Tuning a nanobody against a HicA family toxin

The surface this nanobody covers on its target, a bacterial type II toxin-antitoxin system HicA family toxin, brings together both ends of the target's chain, parts of its helices, and a strand with its adjoining loop.

Target sequence: MNQKTYNDVISGKSDNNINFSDFCNLIVDLGFSFKGQKGSHKSYYHNGINERMTVQNANSKAKGYQVRQLRNIINKHSL

Starting nanobody (VHH): QVQLVESGGGLVQAGGSLTLSCVASGRTDSISVTGWFRQAPGKEREFVAAIISLSGNTNYADSVKGRFTISRDDAKNTVYLQMNSLKPEETAVYYCAAQLTNTGRYGPEYFDYWGQGTQVTVSS

Structure prediction before any mutation:
């Protein structure tokens, strides 16, 4: 389980400094299924809560707005 | 592989309290959700409570809110169910269950591993 990455996403204090691989691993740990990759874009779907994430590798970091998107999903569904 | 073992069941008078324990072993770091279910004779297994490993967030069946509390001790790989103000209709076998992936759903079909159950009998 990616507890440190989860805490960093929820805090909102690290949005521009989250490692991309850790971010993708957290998305899977939260119950999303990988749906495909097109170039630098990875797509995920969470069937149980009907939420989607498309994420991009930006120099080994997750994009800040995608970190905020995931935080909003976590808060909305109490993940 | 994950193994779950319940304990703490027994006979208690109506209005009384009881604490159940669920000890997890094996690949416990792969557990996303731990929950409690119960099954009374002749009835379907029903959701009671759950706790989410990453967040610590809890969920309860409406029938037990305010009376039951789920909690955990990560050092012991143990999840507890504190049951207060017990009613005779809460007589059942109580099961610990785990999801490897947080499905966001609490039907019994969404849980991957199950304990053998512990009997709780609430006398009137």

Numbering runs sequentially along each chain, with no antibody scheme applied. Every structure and binding outcome here comes from a prediction model, and none is measured. Each trial makes one replacement in the running best, initially the starting nanobody, and is compared with it.

1. Aspartate goes in place of Ser55 in CDR2, which rests against target Tyr6 and hydrogen-bonds to the backbone of target Leu79. As far as predicted binding goes, this replacement is highly detrimental. The variant has no reliable docked position. Leu79 ends the chain shown, so a negative charge may be unwelcome near its terminal carboxylate.

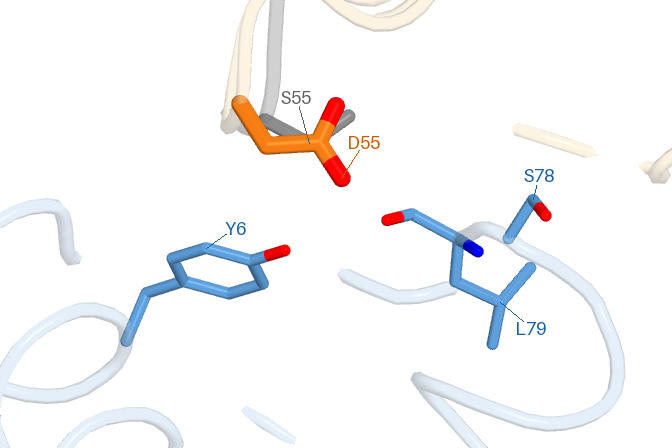
Aspartate in place of Ser55, overlaid on the earlier pose beside Tyr6, Ser78 and Leu79, with the old side chain gray, the new one orange and target residues blue. Only one of the repeated predictions is pictured each time, with dashes for its possible hydrogen bonds; some don't hold up in repeat predictions, and the text doesn't count them.

2. Threonine goes in place of Ser32 in CDR1, which grazes the target's Met1 and Asp29. For this variant, the predicted strength of binding shrinks. Threonine makes firmer contact with Met1, so the contacts offer no clear explanation for the decline.

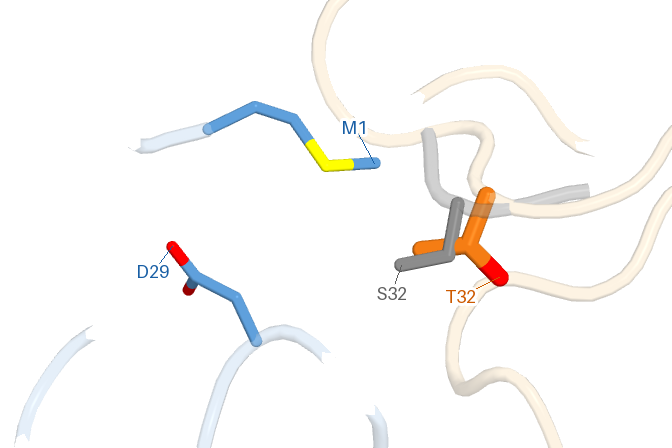
Threonine in place of Ser32, with target Met1 and Asp29.

3. Aspartate goes in place of Asn102 in CDR3, whose backbone hydrogen-bonds to target His46. Owing to this replacement, the modelled complex weakens sharply. No trustworthy pose emerges. Aspartate is about the size of asparagine, so the likely problem is its charge, which would be costly to bury near target Leu30 and Leu79.

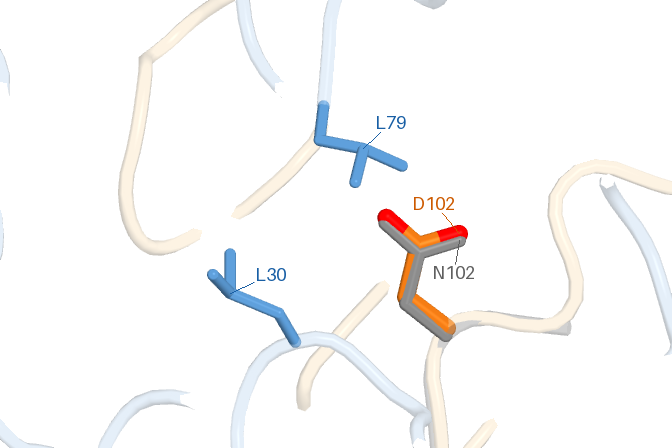
Aspartate in place of Asn102, overlaid on the earlier pose beside target Leu30 and Leu79.

4. Threonine goes in place of Ile52 in CDR2, which leans on target Leu79. For this binder, the replacement is predicted to hinder binding severely. The model cannot place the variant with confidence. Threonine keeps the branched shape but is shorter and more polar, probably making it a poorer partner for a leucine.

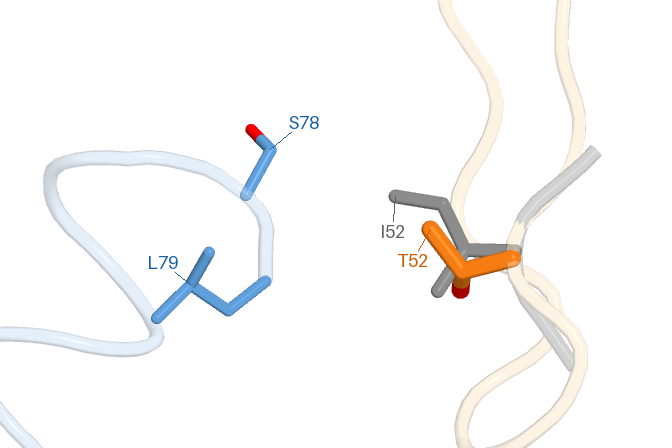
Threonine in place of Ile52, with target Ser78 and Leu79.

5. Serine goes in place of Thr101 in CDR3, which sits against target Gly31. As far as computed binding goes, this is beneficial, and the variant becomes the running best. Serine only brushes Gly31, so added contact is not the explanation. Losing the branch may let the loop settle more comfortably.

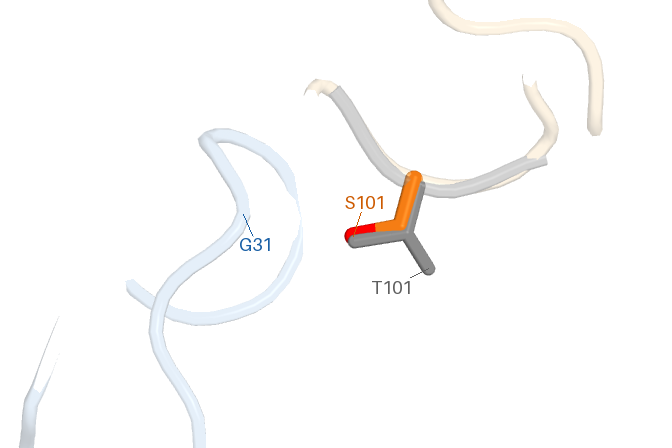
Serine in place of Thr101, with target Gly31.

6. Lysine goes in place of Asn57 in CDR2, which hydrogen-bonds to the backbone of target Ser78 and Leu79. For the lysine variant, the expected strength of binding shrinks greatly. Lysine lies against Ser78 without those bonds, and binder Ser55 loses its own bond to Leu79. The long, charged side chain seems to unsettle the wider grip on the target's tail.

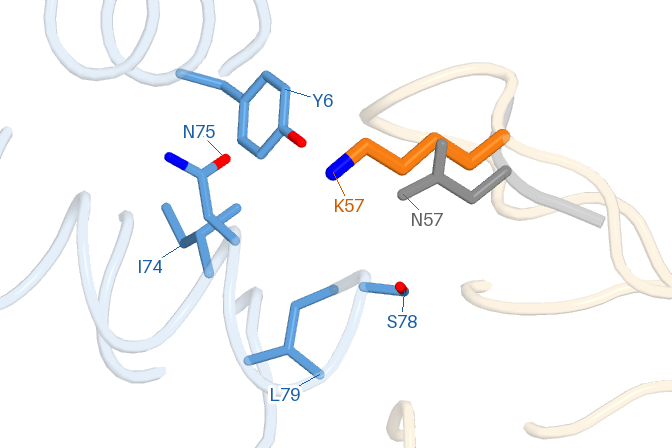
Lysine in place of Asn57, with target residues including Tyr6, Ser78 and Leu79.

7. Lysine goes in place of Gly104 in CDR3, which makes only glancing contact with target His46 and Ile49. Owing to this replacement, the modelled complex strengthens greatly, giving a new running best. Lysine lies along Ile49 and Leu79 and hydrogen-bonds to the backbone of target His77. The binder's Asp29 also gains a backbone-to-backbone bond with target Met1, and its Arg105 meets target Asn47. Lysine probably fits because its hydrocarbon stem covers nonpolar surface while its amine reaches a backbone oxygen.

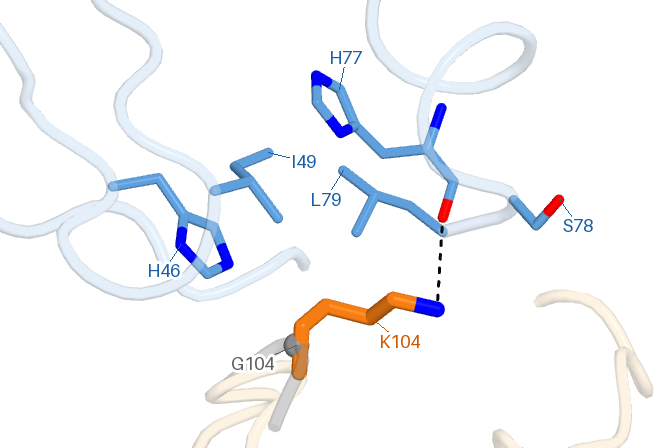
Lysine in place of Gly104, with target His46, Ile49, His77, Ser78 and Leu79.

8. Isoleucine goes in place of Arg105 in CDR3, which contacts target Asn47 and Gly48 and hydrogen-bonds to the Asn47 backbone. For this binder, the replacement is predicted to be roughly binding-neutral, and arginine stays. Isoleucine keeps only the Gly48 contact, suggesting that the bond to Asn47 contributes little.

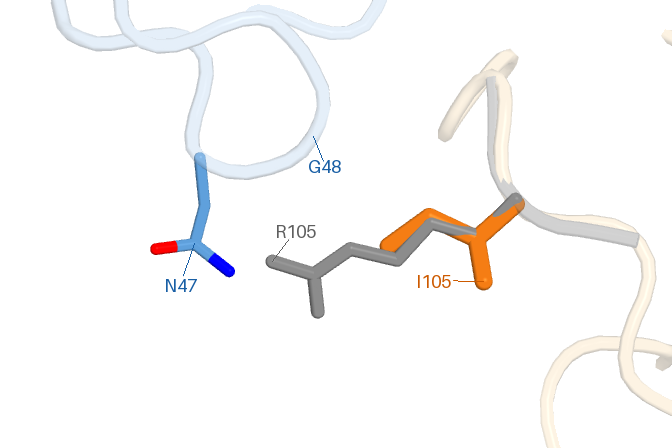
Isoleucine in place of Arg105, with target Asn47 and Gly48.

9. Serine goes in place of Ile52, the CDR2 residue resting against target Leu79. As far as predicted binding goes, this is detrimental. Serine makes no lasting contact with the target. New hydrogen bonds from binder Ser32 and Lys104, to the backbone of target Asp29 and Ser78 respectively, do not compensate. Together with the threonine result, this points to a need for nonpolar bulk here.

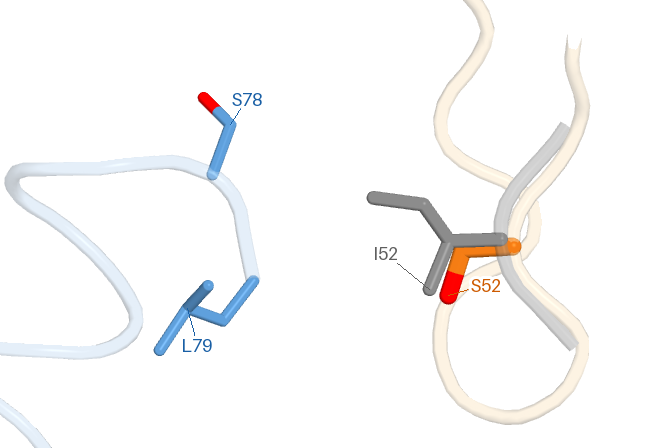
Serine in place of Ile52, with target Ser78 and Leu79.

10. Glycine goes in place of Ser55, removing the side chain that meets target Tyr6 and bonds to the Leu79 backbone. For the glycine variant, the computed strength of binding shrinks drastically. Glycine just skims target Gln3 and Tyr6. The binder also loses the bonds from its Asp29 to Met1 and its Leu54 to Gln3, plus Arg105's packing against Asn47. Serine's small, neutral hydroxyl appears to help seat the whole interface, and glycine may also loosen the loop.

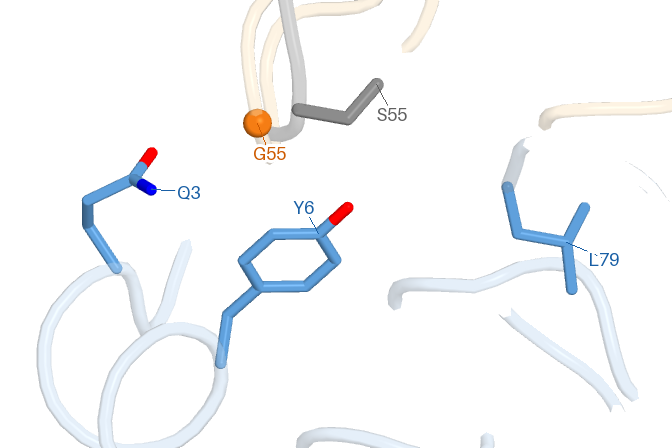
Glycine in place of Ser55, with target Gln3, Tyr6 and Leu79.

11. Histidine goes in place of Asn102, which holds target His46 through a backbone hydrogen bond. Owing to this replacement, the predicted complex weakens. Histidine keeps that bond and reaches target Leu79, but binder Ile52 and Ser55 lose their hold on Leu79, and Asn57 its bond to Ser78. The rigid ring may nudge the target's tail away from CDR2.

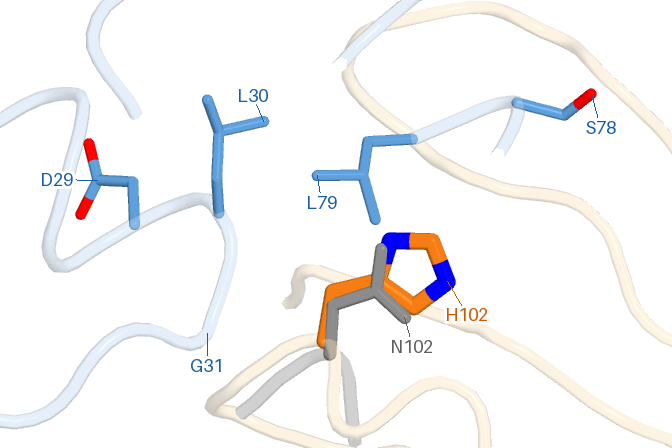
Histidine in place of Asn102, with target residues including Leu30, Ser78 and Leu79.

12. Leucine goes in place of Asn102, again at the backbone link to target His46. For this binder, leucine is predicted to help binding, and it enters the running best. The link survives and the side chain nestles against target Leu30 and Leu79, although binder Arg105 no longer packs against Asn47. Leucine is close to asparagine in shape but nonpolar, which likely lets it join these leucines without displacing CDR2.

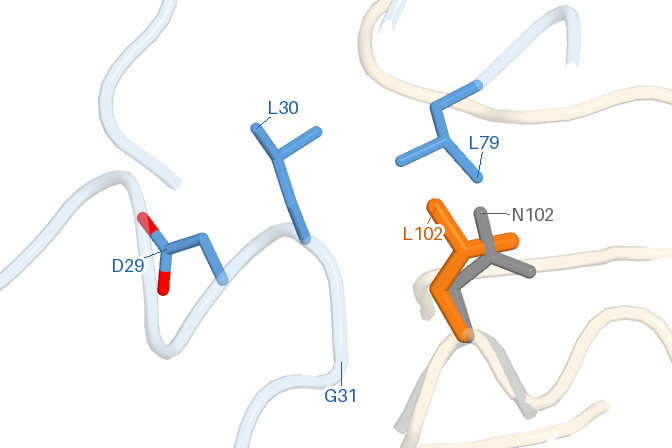
Leucine in place of Asn102, with target Asp29, Leu30, Gly31 and Leu79.

13. Tyrosine goes in place of Leu102, which contacts target Leu30 and Leu79 and bonds through its backbone to His46. As far as modelled binding goes, this is detrimental. Tyrosine keeps all of those interactions, yet binder Ile52 loses its contact with Leu79, and Ser55 and Asn57 lose their bonds to it. As with histidine, a ring here seems to crowd the tail at CDR2's expense.

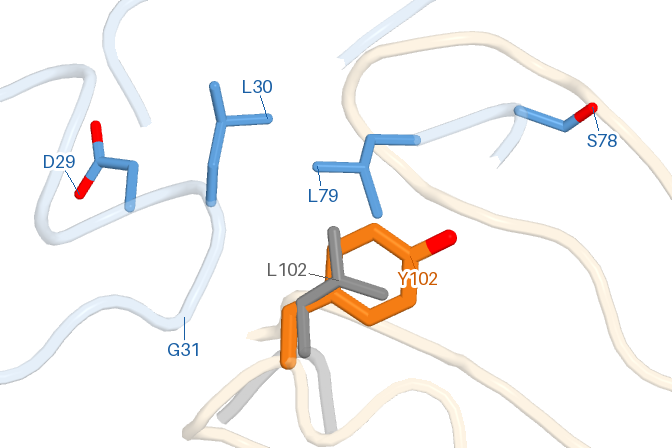
Tyrosine in place of Leu102, with target residues including Leu30, Ser78 and Leu79.

14. Leucine goes in place of Lys104, which runs along target Ile49 and Leu79 and bonds to the His77 backbone. For the leucine variant, the predicted strength of binding shrinks. Leucine touches those same residues but cannot form the hydrogen bond, and binder Arg105 loses contact with target Gly48. Nonpolar contact apparently supplies only part of what lysine offers.

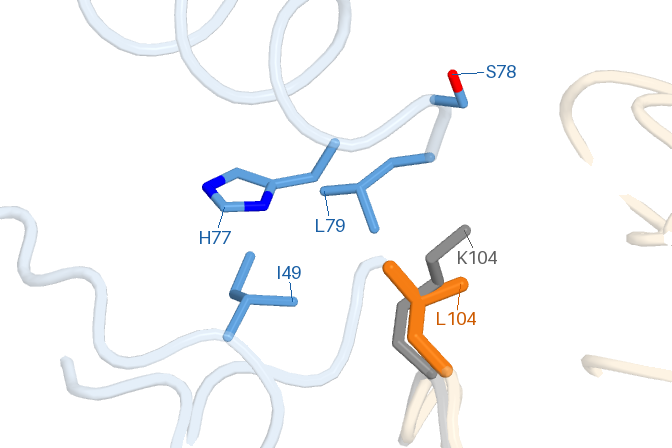
Leucine in place of Lys104, with target Ile49, His77, Ser78 and Leu79.

15. Isoleucine goes in place of Lys104, the same partner of target Ile49, Leu79 and His77. Owing to this replacement, the computed complex weakens. Isoleucine retains Ile49 and Leu79 but loses the bond to His77, with no other contact changes. That strengthens the case for lysine's amine. His77 lies at the end of a helix, where exposed carbonyls generally welcome a positive donor.

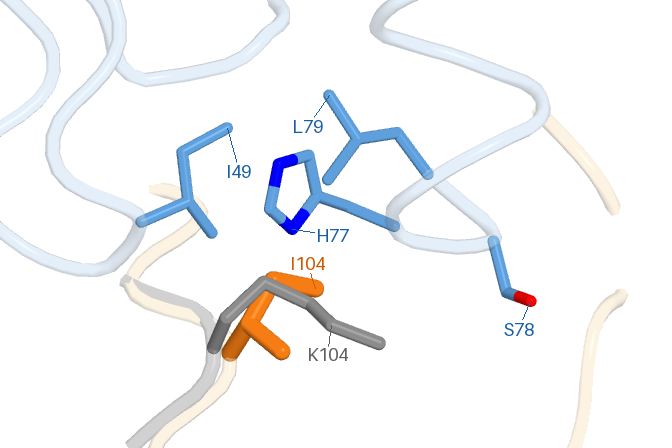
Isoleucine in place of Lys104, with target Ile49, His77, Ser78 and Leu79.

16. Glycine goes in place of Leu102, stripping away the side chain that meets target Leu30 and Leu79. For this binder, glycine is expected to hinder binding badly. The backbone bond to target His46 remains, but the leucine contacts vanish, as do the bonds from binder Ser55 and Asn57 to Leu79. Leu102 probably helps hold the tail where CDR2 can reach it.

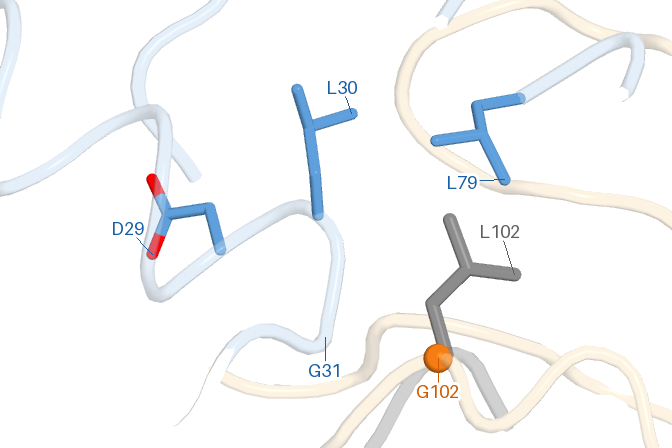
Glycine in place of Leu102, with target Asp29, Leu30, Gly31 and Leu79.

17. Lysine goes in place of Ser101, which lightly touches target Gly31. As far as predicted binding goes, this is about neutral, so serine stays. Lysine rests against Gly31 and hydrogen-bonds to target Ser33, without a net gain. Since serine and lysine both do acceptably, threonine's drawback may be its branching near the backbone more than its size.

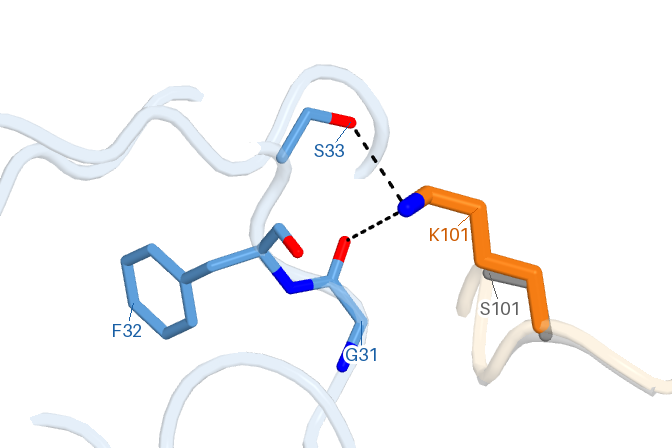
Lysine in place of Ser101, with target Gly31, Phe32 and Ser33.

18. Tyrosine goes in place of Asn57, the CDR2 residue bonded to the backbone of target Ser78 and Leu79. For the tyrosine variant, the modelled strength of binding persists at about the same level, and asparagine is kept. Tyrosine trades those bonds for contact with Ser78, while binder Lys104 gains a bond to the Ser78 backbone. Asparagine's bonds thus look replaceable. Lysine's earlier setback may owe more to disturbing Ser55, though it was tried in a different running best.

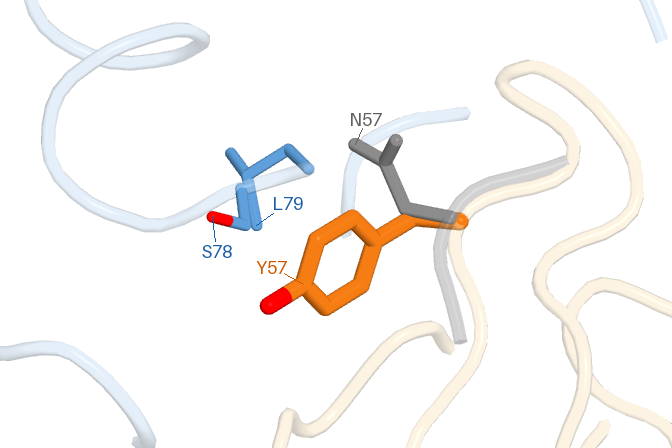
Tyrosine in place of Asn57, with target Ser78 and Leu79.

19. Phenylalanine goes in place of Leu54 in CDR2, which contacts target Met1, Gln3 and Tyr6 and bonds through its backbone to Gln3. Owing to this replacement, the predicted complex weakens. The ring keeps these interactions and also reaches target Leu26, Asp29 and Leu30, but binder Ser55 loses contact with Tyr6. The extra bulk may shift the loop enough to outweigh the wider contact.

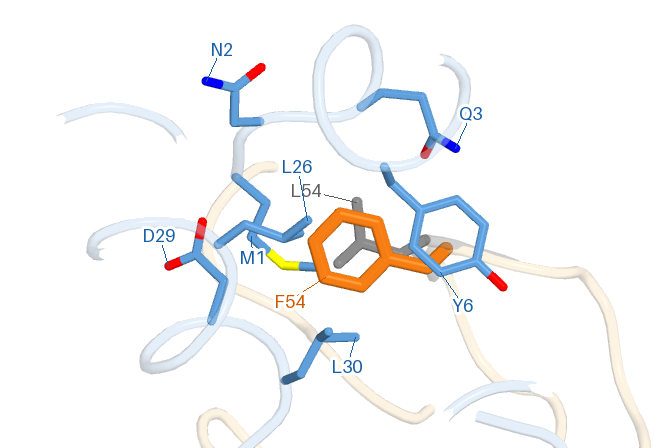
Phenylalanine in place of Leu54, with target residues including Met1, Gln3, Tyr6, Leu26 and Leu30.

The best design overall comes from trial 12 and carries serine in place of Thr101, leucine in place of Asn102 and lysine in place of Gly104. Its interface is modelled with confidence, and it is predicted to bind far better than the starting nanobody.

Final nanobody: QVQLVESGGGLVQAGGSLTLSCVASGRTDSISVTGWFRQAPGKEREFVAAIISLSGNTNYADSVKGRFTISRDDAKNTVYLQMNSLKPEETAVYYCAAQLSLTKRYGPEYFDYWGQGTQVTVSS

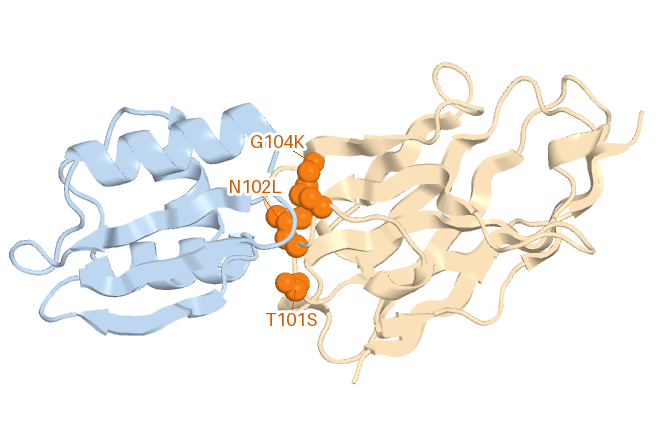
The final complex, with the target pale blue, the binder pale orange and the side chains that differ from the start as orange spheres.

The predictions favor a binder that holds the target's terminal Leu79 from both CDR2 and CDR3. In CDR2, that means nonpolar isoleucine at 52, a small neutral hydroxyl at 55, and leucine over phenylalanine at 54, against the start of the target's chain. In CDR3, it means a medium-sized aliphatic side chain at 102, against target Leu30 and Leu79, and lysine at 104, covering Ile49 and bonding to the His77 backbone. There is more latitude at binder positions 57 (asparagine or tyrosine), 101 (serine or lysine) and 105 (arginine or isoleucine).

They disfavor aspartate or glycine at 55 and 102, rings at 102, small polar residues at 52, lysine at 57, threonine at 32 and 101, and glycine or a purely nonpolar side chain at 104. Above all, they favor side chains that fit without disturbing their neighbors' hold on the target.